Q: The target is phytanoyl-CoA dioxygenase from Alphaproteobacteria: MTTSHVIDVRENGYAVIRGFLNADEVAELRRESEKVYAEGLRHHATYRDRNLYFEVIEDAGSGQRAVPQAHWFSWINPVFERYRRSQKIFEALAPLLGPDIKQVANQLHWKAPGGKYTYYRMHQDVRFRARPDLFSNLDRYSLNLGLALNRQDASNGALKVVPGHHRRGYLGLSEDGAIMTGALEQGAELKAVGIDPSEVVQLEMEPGDLAIWTLYTIHGSGPNTSDEPRILLIDNYVRAEDSPDRGEWAFRDGRSIPLGPEPEICKYEQLRERPGPFYEEESWTEEAAAQRAPATTG

The starting minibinder is: MEELYRKLDEKYEKVVARIRRIAAAAGDELGEYFEARLSIARKNFSEIREIISRDPDVDSYDVDFLAGAVARELLAAILRRLR

A model of the two together, with the target as the first chain:
């Protein structure tokens, strides 16, 4: 017997598992997310140590810092590290991915309260992963998991999805810019690929609900106009055979695999030469690109 | 509002300068690719400027978030292309 989330992911490109974590479990992760946020605030600017990453923004009006995102904090937080390879995660993923599963992304997102323009344009995540030298079968064997750490609805910029278009391949949505810019043409973007904006589904999630979507699923989010941050844990998992040279083991032959003491350097090849720690806003990308410039033949 | 425009313009000039330095280091074979990146930067920052002009409630955090997002995505794409 298949579970309803397996069928929903196959047919609609997304599913929501209600009550994936109980109240005590999500409250623990919520408290741990506050520790991760506090770690990010220790940095005066965007910080990287290998794949560990904190985006840090300073509000010039208040002088206060904010942390919109953290990546790979599971290396510094044992509770999130155990969650990423928990039995509940395996039970959700194994019917879709099998017993050998790697994790490619580990992200916390804090959408700041009161912003009108902190929304994400409709896009397909495959635009960030189309590396056939590194990944295969992304349409079927790569899944995003979004765990709600607080209530999520339209008032705080919860996820939106467009069901059923994930099988059309990459549609080029939002290629004219970053996905986090003004959405002056979101309806026009969808119409340009033959999608009526009324097809958009606003996900509503309680703390502990889990969203699952594919790399080809069209999704985005509106702004957070409420008075609290919207807190979403986004993890990406792949079938291990489809990512032989990237990602951290989570399950191997159905067995939970802890993160090792040395983080993998997989996001940018340039990190192999400058793994950190450093502050990214300080010319790192120019120096790294200069060292990795394509060889000229002849 | 004048302060927000100045902040946005400073961030735009930094992004353009970074892209041009990377382009110079990468050589001529990717010239069209880098010109496309510069065009996207100009378009996205122009869109943020329009937001500032039309909405008195936009604040410094919004500008920092949007400009940072544009810079991060453009530079990440460039780094992936140069692998």
């Amino acid at each position: 017997m298949t579970t309803s989330h397996v069928i929903d992911v196959r047919e609609n490109g997304y599913a929501v598992i209600r009550g994936f974590l109980n109240a005590d479990e999500v409250a623990e992760l919520r408290r741990e997310s506050e520790k991760v946020y506090a770690e990010g605030l220790r940095h005066h600017a965007t910080y990287r140590d290998r794949n560990l990453y904190f985006e840090v923004i300073e509000d010039a009006g208040s002088g206060q810092r904010a942390v919109p995102q953290a990546h790979w904090f599971s290396w510094i937080n044992p509770v999130f590290e155990r969650y990423r390879r928990s039995q509940k995660i395996f039970e959700a993923l194994a019917p879709l991915l099998g017993p050998d599963i790697k994790q490619v992304a580990n992200q916390l997102h804090w959408k700041a309260p009161g912003g009108k323009y902190t929304y994400y344009r409709m896009h397909q995540d495959v635009r960030f992963r189309a590396r056939p030298d590194l990944f295969s079968n992304l349409d079927r064997y790569s899944l995003n998991l979004g765990l709600a750490l607080n209530r999520q609805d339209a008032s705080n910029g919860a996820l939106k999805v467009v069901p059923g278009h994930h099988r059309r391949g990459y549609l080029g949505l939002s290629e004219d810019g970053a996905i986090m810019t003004g959405a002056l043409e979101q309806g026009a973007e969808l119409k340009a690929v033959g999608i009526d904006p009324s097809e958009v589904v606003q996900l509503e999630m309680e703390p502990g609900d889990l969203a699952i979507w594919t790399l080809y699923t069209i999704h985005g989010s509106g702004p957070n106009t409420s008075d609290e941050p919207r807190i979403l844990l986004i993890d990406n998992y792949v079938r291990a055979e489809d990512s032989p040279d990237r990602g951290e083991w989570a399950f191997r032959d159905g067995r939970s695999i802890p993160l090792g003491p040395e983080p993998e350097i997989c996001k940018y090849e340039q990190l192999r030469e400058r793994p950190g720690p450093f502050y990214e806003e300080e010319s790192w990308t120019e120096e790294a690109a200069a060292q990795r410039a394509p060889a000229t033949t002849g | 509002m004048e302060e927000l425009y100045r902040k946005l313009d400073e961030k735009y000039e930094k992004v353009v300068a970074r892209i041009r330095r990377i382009a110079a280091a990468a050589g001529d074979e990717l010239g069209e690719y880098f010109e496309a990146r510069l065009s996207i930067a100009r378009k996205n920052f122009s869109e943020i400027r329009e937001i500032i002009s039309r909405d008195p409630d936009v604040d410094s955090y919004d500008v920092d978030f949007l400009a940072g997002a544009v810079a991060r995505e453009l530079l990440a794409a460039i780094l992936r292309r140069l692998r």

A: All structures and binding effects here are computed rather than measured, and may be mistaken.

Q: Is this binder improved by Asp62Lys with Phe65Tyr?

A: It appears not; predicted binding worsens, so the starting design remains the reference. Binder Asp62 grazes target Lys116, while binder Phe65 rests against target Ile57, Pro68, Thr118 and Met180. Charge repulsion or a buried hydroxyl could hurt, but the candidate cannot be placed reliably enough to tell.

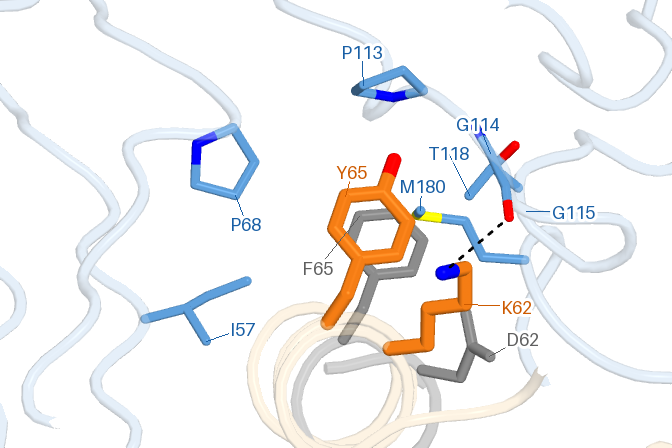
Phe65Tyr and Asp62Lys near target Ile57, Pro68, Gly115 and Met180, with old side chains gray, new ones orange and target residues blue. Each close-up shows one of several predicted models, with close polar atoms joined by dashes; the text counts only contacts that most of the models share.

Q: What verdict would you give Asp62Glu?

A: Favourable; modelled binding goes up, making this the reference. Where aspartate hardly reaches, glutamate settles against the target loop and hydrogen-bonds to its backbone at Lys116, Tyr117 and Thr118. The extra methylene probably brings the carboxylate within better reach of those amides.

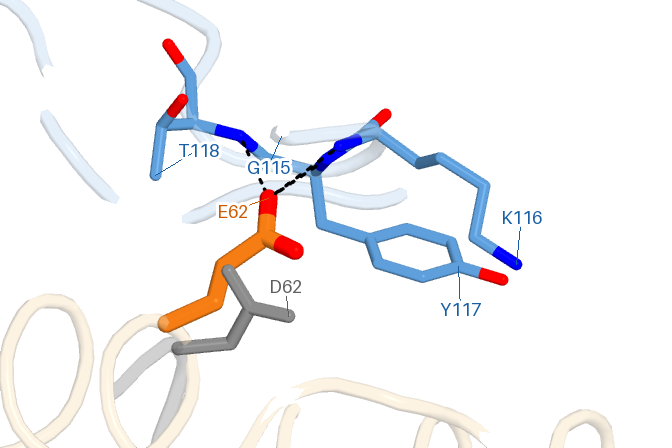
Asp62Glu beside target Gly115, Lys116, Tyr117 and Thr118.

Q: How does predicted affinity change with Glu62Asp and Ala69Tyr?

A: It falls, so neither swap stays. The shorter acid loses target Thr118, while binder position 69 trades target Met180 for Tyr120. The previous candidate suggests that shortening the acid hurts; the tyrosine's share is unclear.

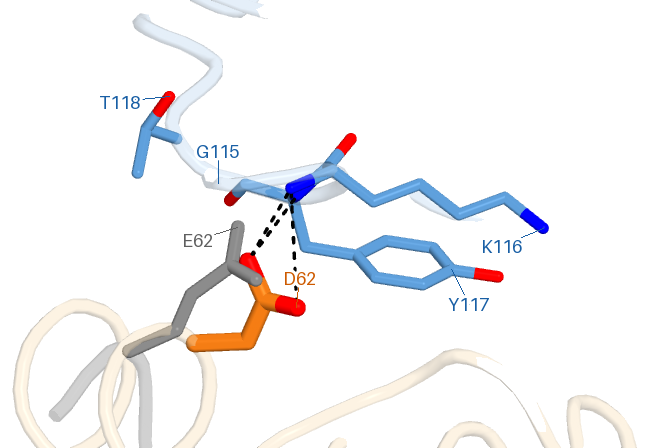
Glu62Asp beside the target loop from Gly115 to Thr118.

Q: How do you rate Gly68His with Ala76Asp?

A: Highly beneficial, the predictions say, and this becomes the reference. Both sit in the binder's third helix. Glycine has no stable contact, whereas His68 hydrogen-bonds to target Thr46 and Glu55 and leans on target Ile57. Binder Asp76 hydrogen-bonds to target Tyr268, which alanine only brushes. Either new polar group could account for the gain.

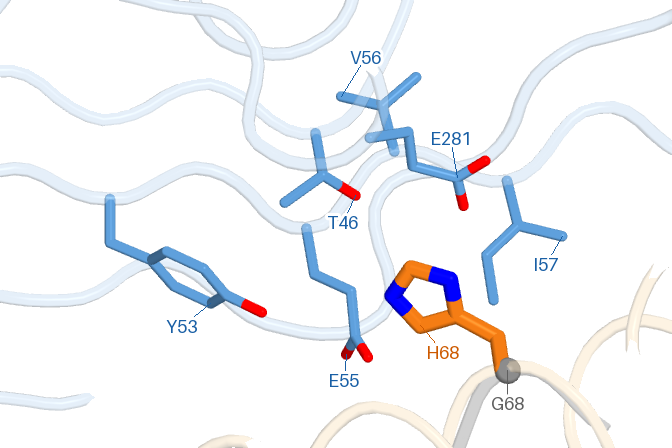
Gly68His near target Thr46, Glu55 and Ile57.

Q: Is combining Ala26Tyr, Val70Ser and Leu82Arg neutral for binding?

A: No, it is predicted to be very detrimental, and the reference stands. Binder Val70 sits against target Ala178, which serine only skims, and binder Asn44 loses its hydrogen bond to that residue's backbone. Neither Tyr26 nor Arg82, in binder loops, finds a lasting partner. Lost nonpolar packing is plausible, but not isolated.

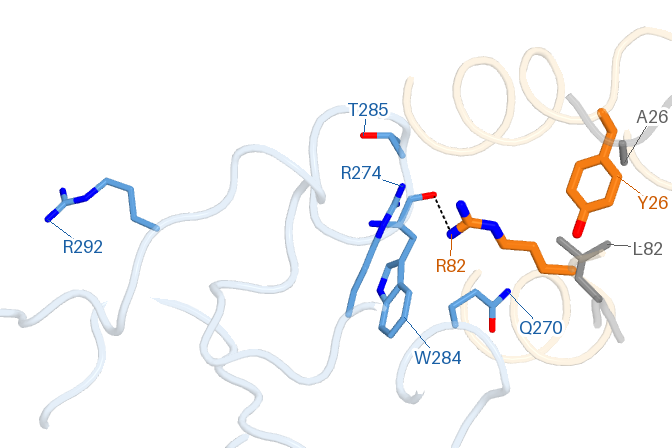
Leu82Arg and Ala26Tyr with target Gln270, Trp284 and Arg292.

Q: What is the expected outcome of Val58Trp with Arg83Lys?

A: Probably much diminished binding, so both are dropped. In the reference, binder loop residue Val58 touches target Tyr117, and binder Arg83 pairs with target Asp133. Tryptophan might crowd the tyrosine, but without a dependable bound structure that remains a guess.

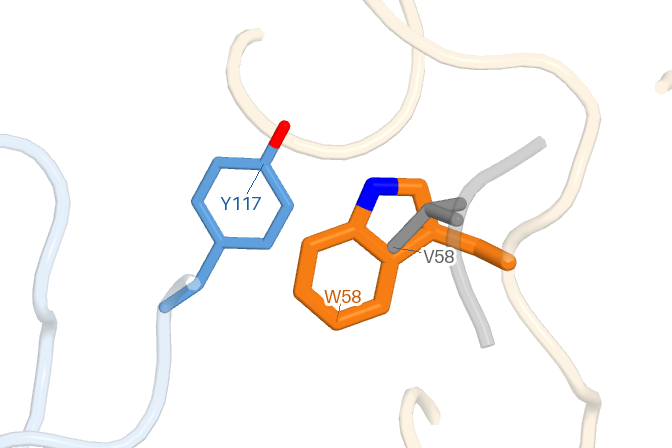
Val58Trp laid onto the reference's pose beside target Tyr117.

Q: Do Arg21His, Asp64Ser and Ile78Val improve the binder?

A: It appears so; computed binding strengthens, and the reference takes all three. Binder Ser64 keeps aspartate's hydrogen bond to the backbone of target Ala60 while removing a negative charge near target Asp59. In the first helix, His21 meets target Gln291, where arginine has no steady partner. Binder position 78 stays out of contact. Relieved repulsion and new packing may both help.

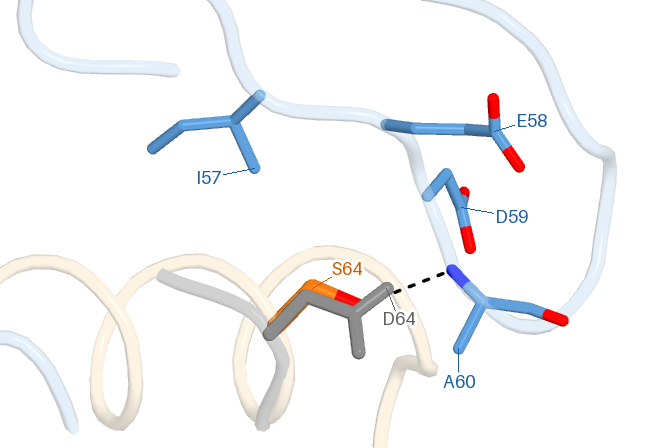
Asp64Ser beside target Glu58, Asp59 and Ala60.

Q: What is your verdict on Asp55Lys?

A: Unfavourable; predicted binding goes down, so aspartate stays. This binder loop residue forms a salt bridge with target Lys116 and a hydrogen bond with target Tyr117. Lysine still touches the tyrosine but loses both bonds. Binder Asp57 picks them up, apparently without fully compensating.

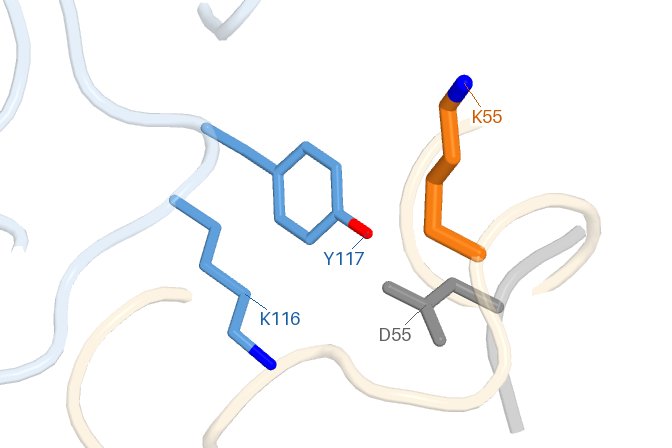
Asp55Lys beside target Lys116 and Tyr117.

Q: Describe the change in predicted affinity from Leu79Arg.

A: It holds about steady, and the reference keeps leucine. Late in the third helix, either side chain lies against target Tyr268. Arginine exchanges contact with target Gln270 for a salt bridge to target Glu280, seemingly an even trade.

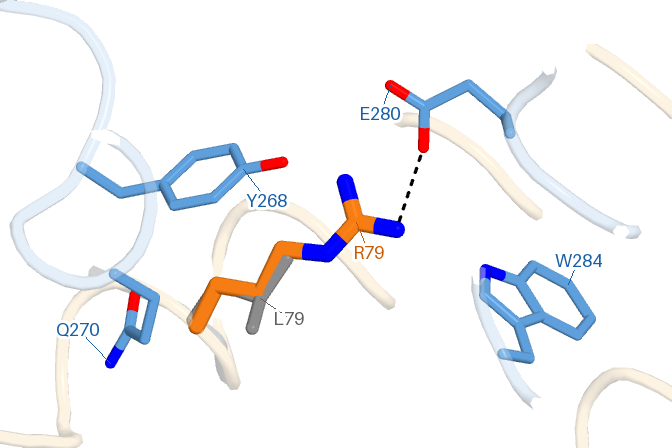
Leu79Arg near target Tyr268, Gln270 and Glu280.

Q: Rate Lys43Gln, Asp59Glu and Ser64Phe together.

A: Most likely very harmful to modelled binding, so none is kept. Binder position 43 loses its salt bridge and hydrogen bond to target Asp176. Binder Phe64 touches target Ala60 but cannot supply serine's hydrogen bond, and binder Glu59 has no stable contact. The lost polar bonds may explain the drop.

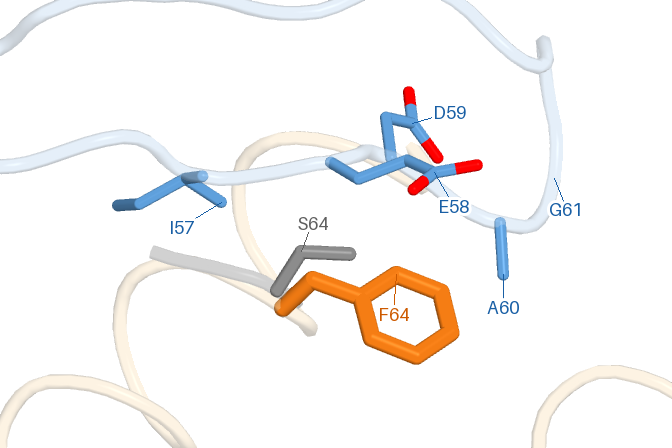
Ser64Phe beside target Asp59, Ala60 and Gly61.

Q: Is Lys7Ala neutral as far as binding goes?

A: Yes, roughly neutral in the predictions, leaving the reference unchanged. This first-helix lysine rests on target Ala60, which alanine scarcely reaches, so that contact seems to matter little.

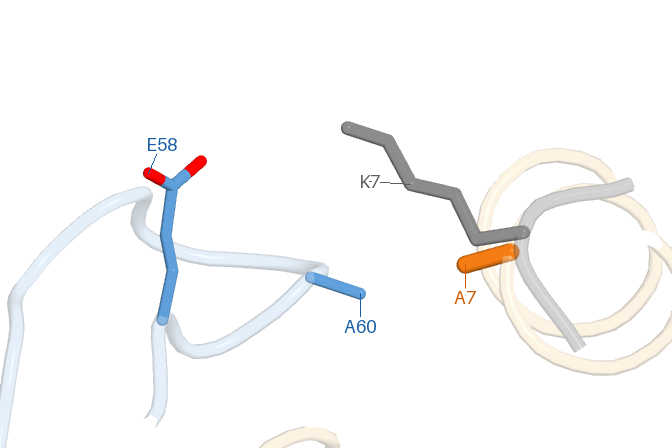
Lys7Ala near target Glu58 and Ala60.

Q: What should we expect from Glu47Thr?

A: Weaker binding is expected, so glutamate stays. From the second helix, glutamate only brushes target Thr181, and threonine target Ala183. The binder's first helix loses contacts with target Glu281, Glu287 and Gln291, but the local contacts do not explain why.

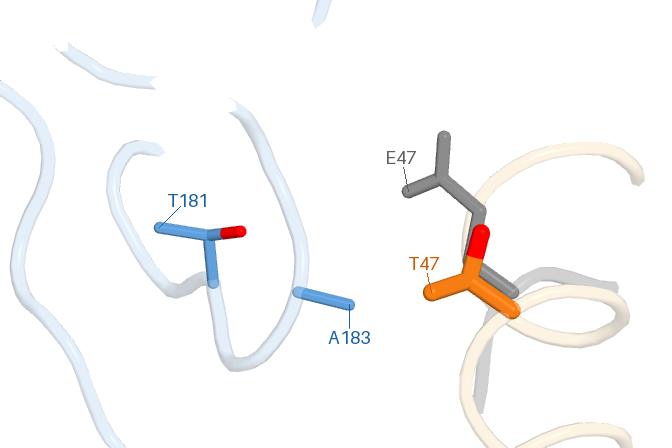
Glu47Thr near target Thr181 and Ala183.

Q: Is the binder improved by Lys14Gly, Lys43Ile and Leu82Asn?

A: It appears not; computed binding worsens, and the candidate is set aside. Binder positions 14 and 43 lose their salt bridges to target Glu281 and Asp176 respectively, while binder position 82 stays peripheral. Lost charge pairing could be responsible, and glycine may also loosen the first helix.

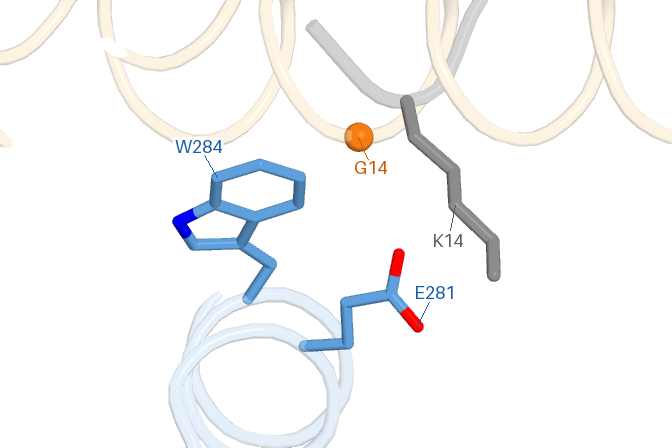
Lys14Gly near target Glu281 and Trp284.

Q: What verdict does Lys43Leu with Leu66Asp get?

A: Strongly unfavourable; predicted binding drops sharply, and both are discarded. Binder Leu66 nestles against target Thr118, Met180 and Thr181, where burying a charge is probably costly. Leucine also cannot replace lysine's pairing with target Asp176. No trustworthy bound arrangement emerges, and the effects cannot be separated.

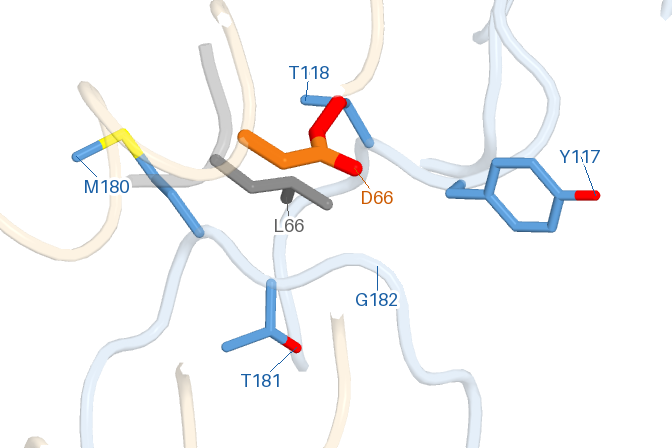
Leu66Asp near target Thr118, Met180 and Thr181.

Q: What happens to predicted affinity with Glu62Arg?

A: It falls, so glutamate remains. Arginine still lies along target Gly115 to Tyr117, but the backbone hydrogen bonds vanish. This loop seems to want an acceptor with sufficient reach: aspartate is short, and arginine and lysine are donors.

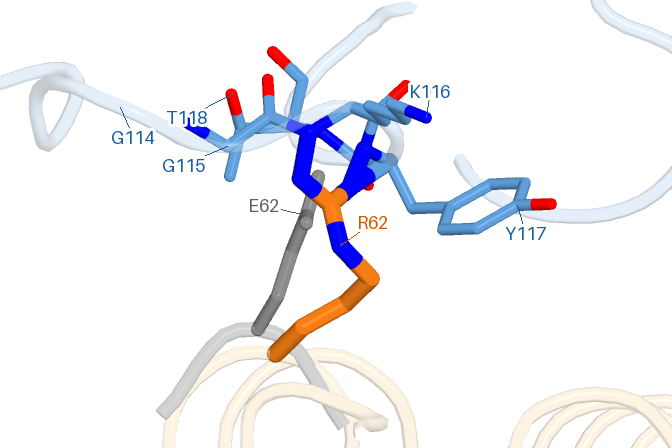
Glu62Arg beside the target loop from Gly114 to Thr118.

Q: How would you rate Asp76Pro?

A: Harmful, by prediction, so the reference holds. Binder Asp76 has a salt bridge to target Lys267 and a hydrogen bond to target Tyr268. Proline gives up both for contact with target Trp284, and may also distort the third helix.

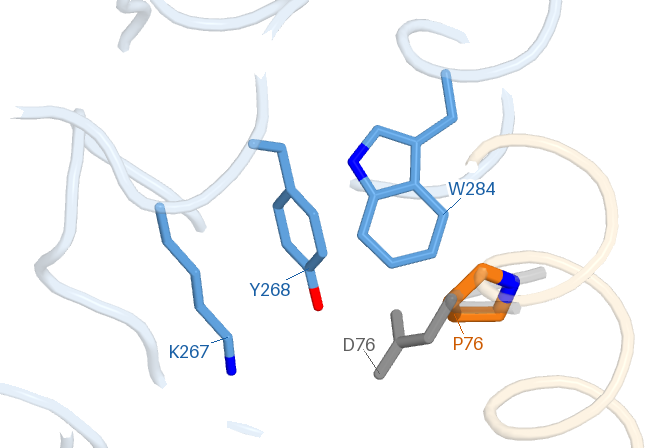
Asp76Pro near target Lys267, Tyr268 and Trp284.

Q: Which design comes out best overall?

A: The current reference, carrying Arg21His, Asp62Glu, Asp64Ser, Gly68His, Ala76Asp and Ile78Val. It is predicted to bind far better than the start, with a confidently modelled interface.

Its sequence is: MEELYRKLDEKYEKVVARIRHIAAAAGDELGEYFEARLSIARKNFSEIREIISRDPDVDSYEVSFLAHAVARELLDAVLRRLR

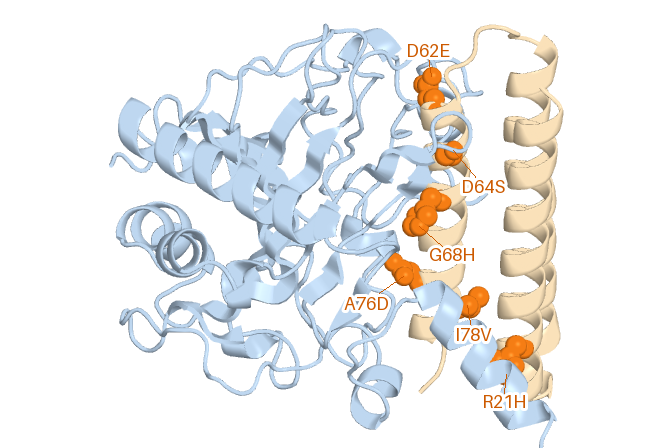
The whole final complex, with the target pale blue, the binder pale orange and side chains that differ from the start as orange spheres.

Q: What does this target want from a binder?

A: The predictions favour an interface centred on the binder's third helix. The clearest preference is glutamate at 62, reaching the target backbone from Lys116 to Thr118. Hydrogen-bonding His68 and Asp76 are favoured as a pair, facing target Glu55 and Tyr268. Hydrophobic Phe65, Leu66 and Val70 cover the patch around target Ala178 and Met180, and small, neutral Ser64 suits the neighbourhood of target Asp59, although the evidence for these comes from combined swaps.

Around that core, the predictions favour complementary charges: binder Asp55 for target Lys116 and, less certainly, binder Lys14 and Lys43 for target Glu281 and Asp176. Binder Glu47 is worth keeping for unclear reasons, while position 7 tolerates alanine and 79 arginine. They disfavour positive charge at binder positions 55 and 62, proline at 76 and, more tentatively, polar side chains at 66 and 70 or bulky aromatics at 58 and 64.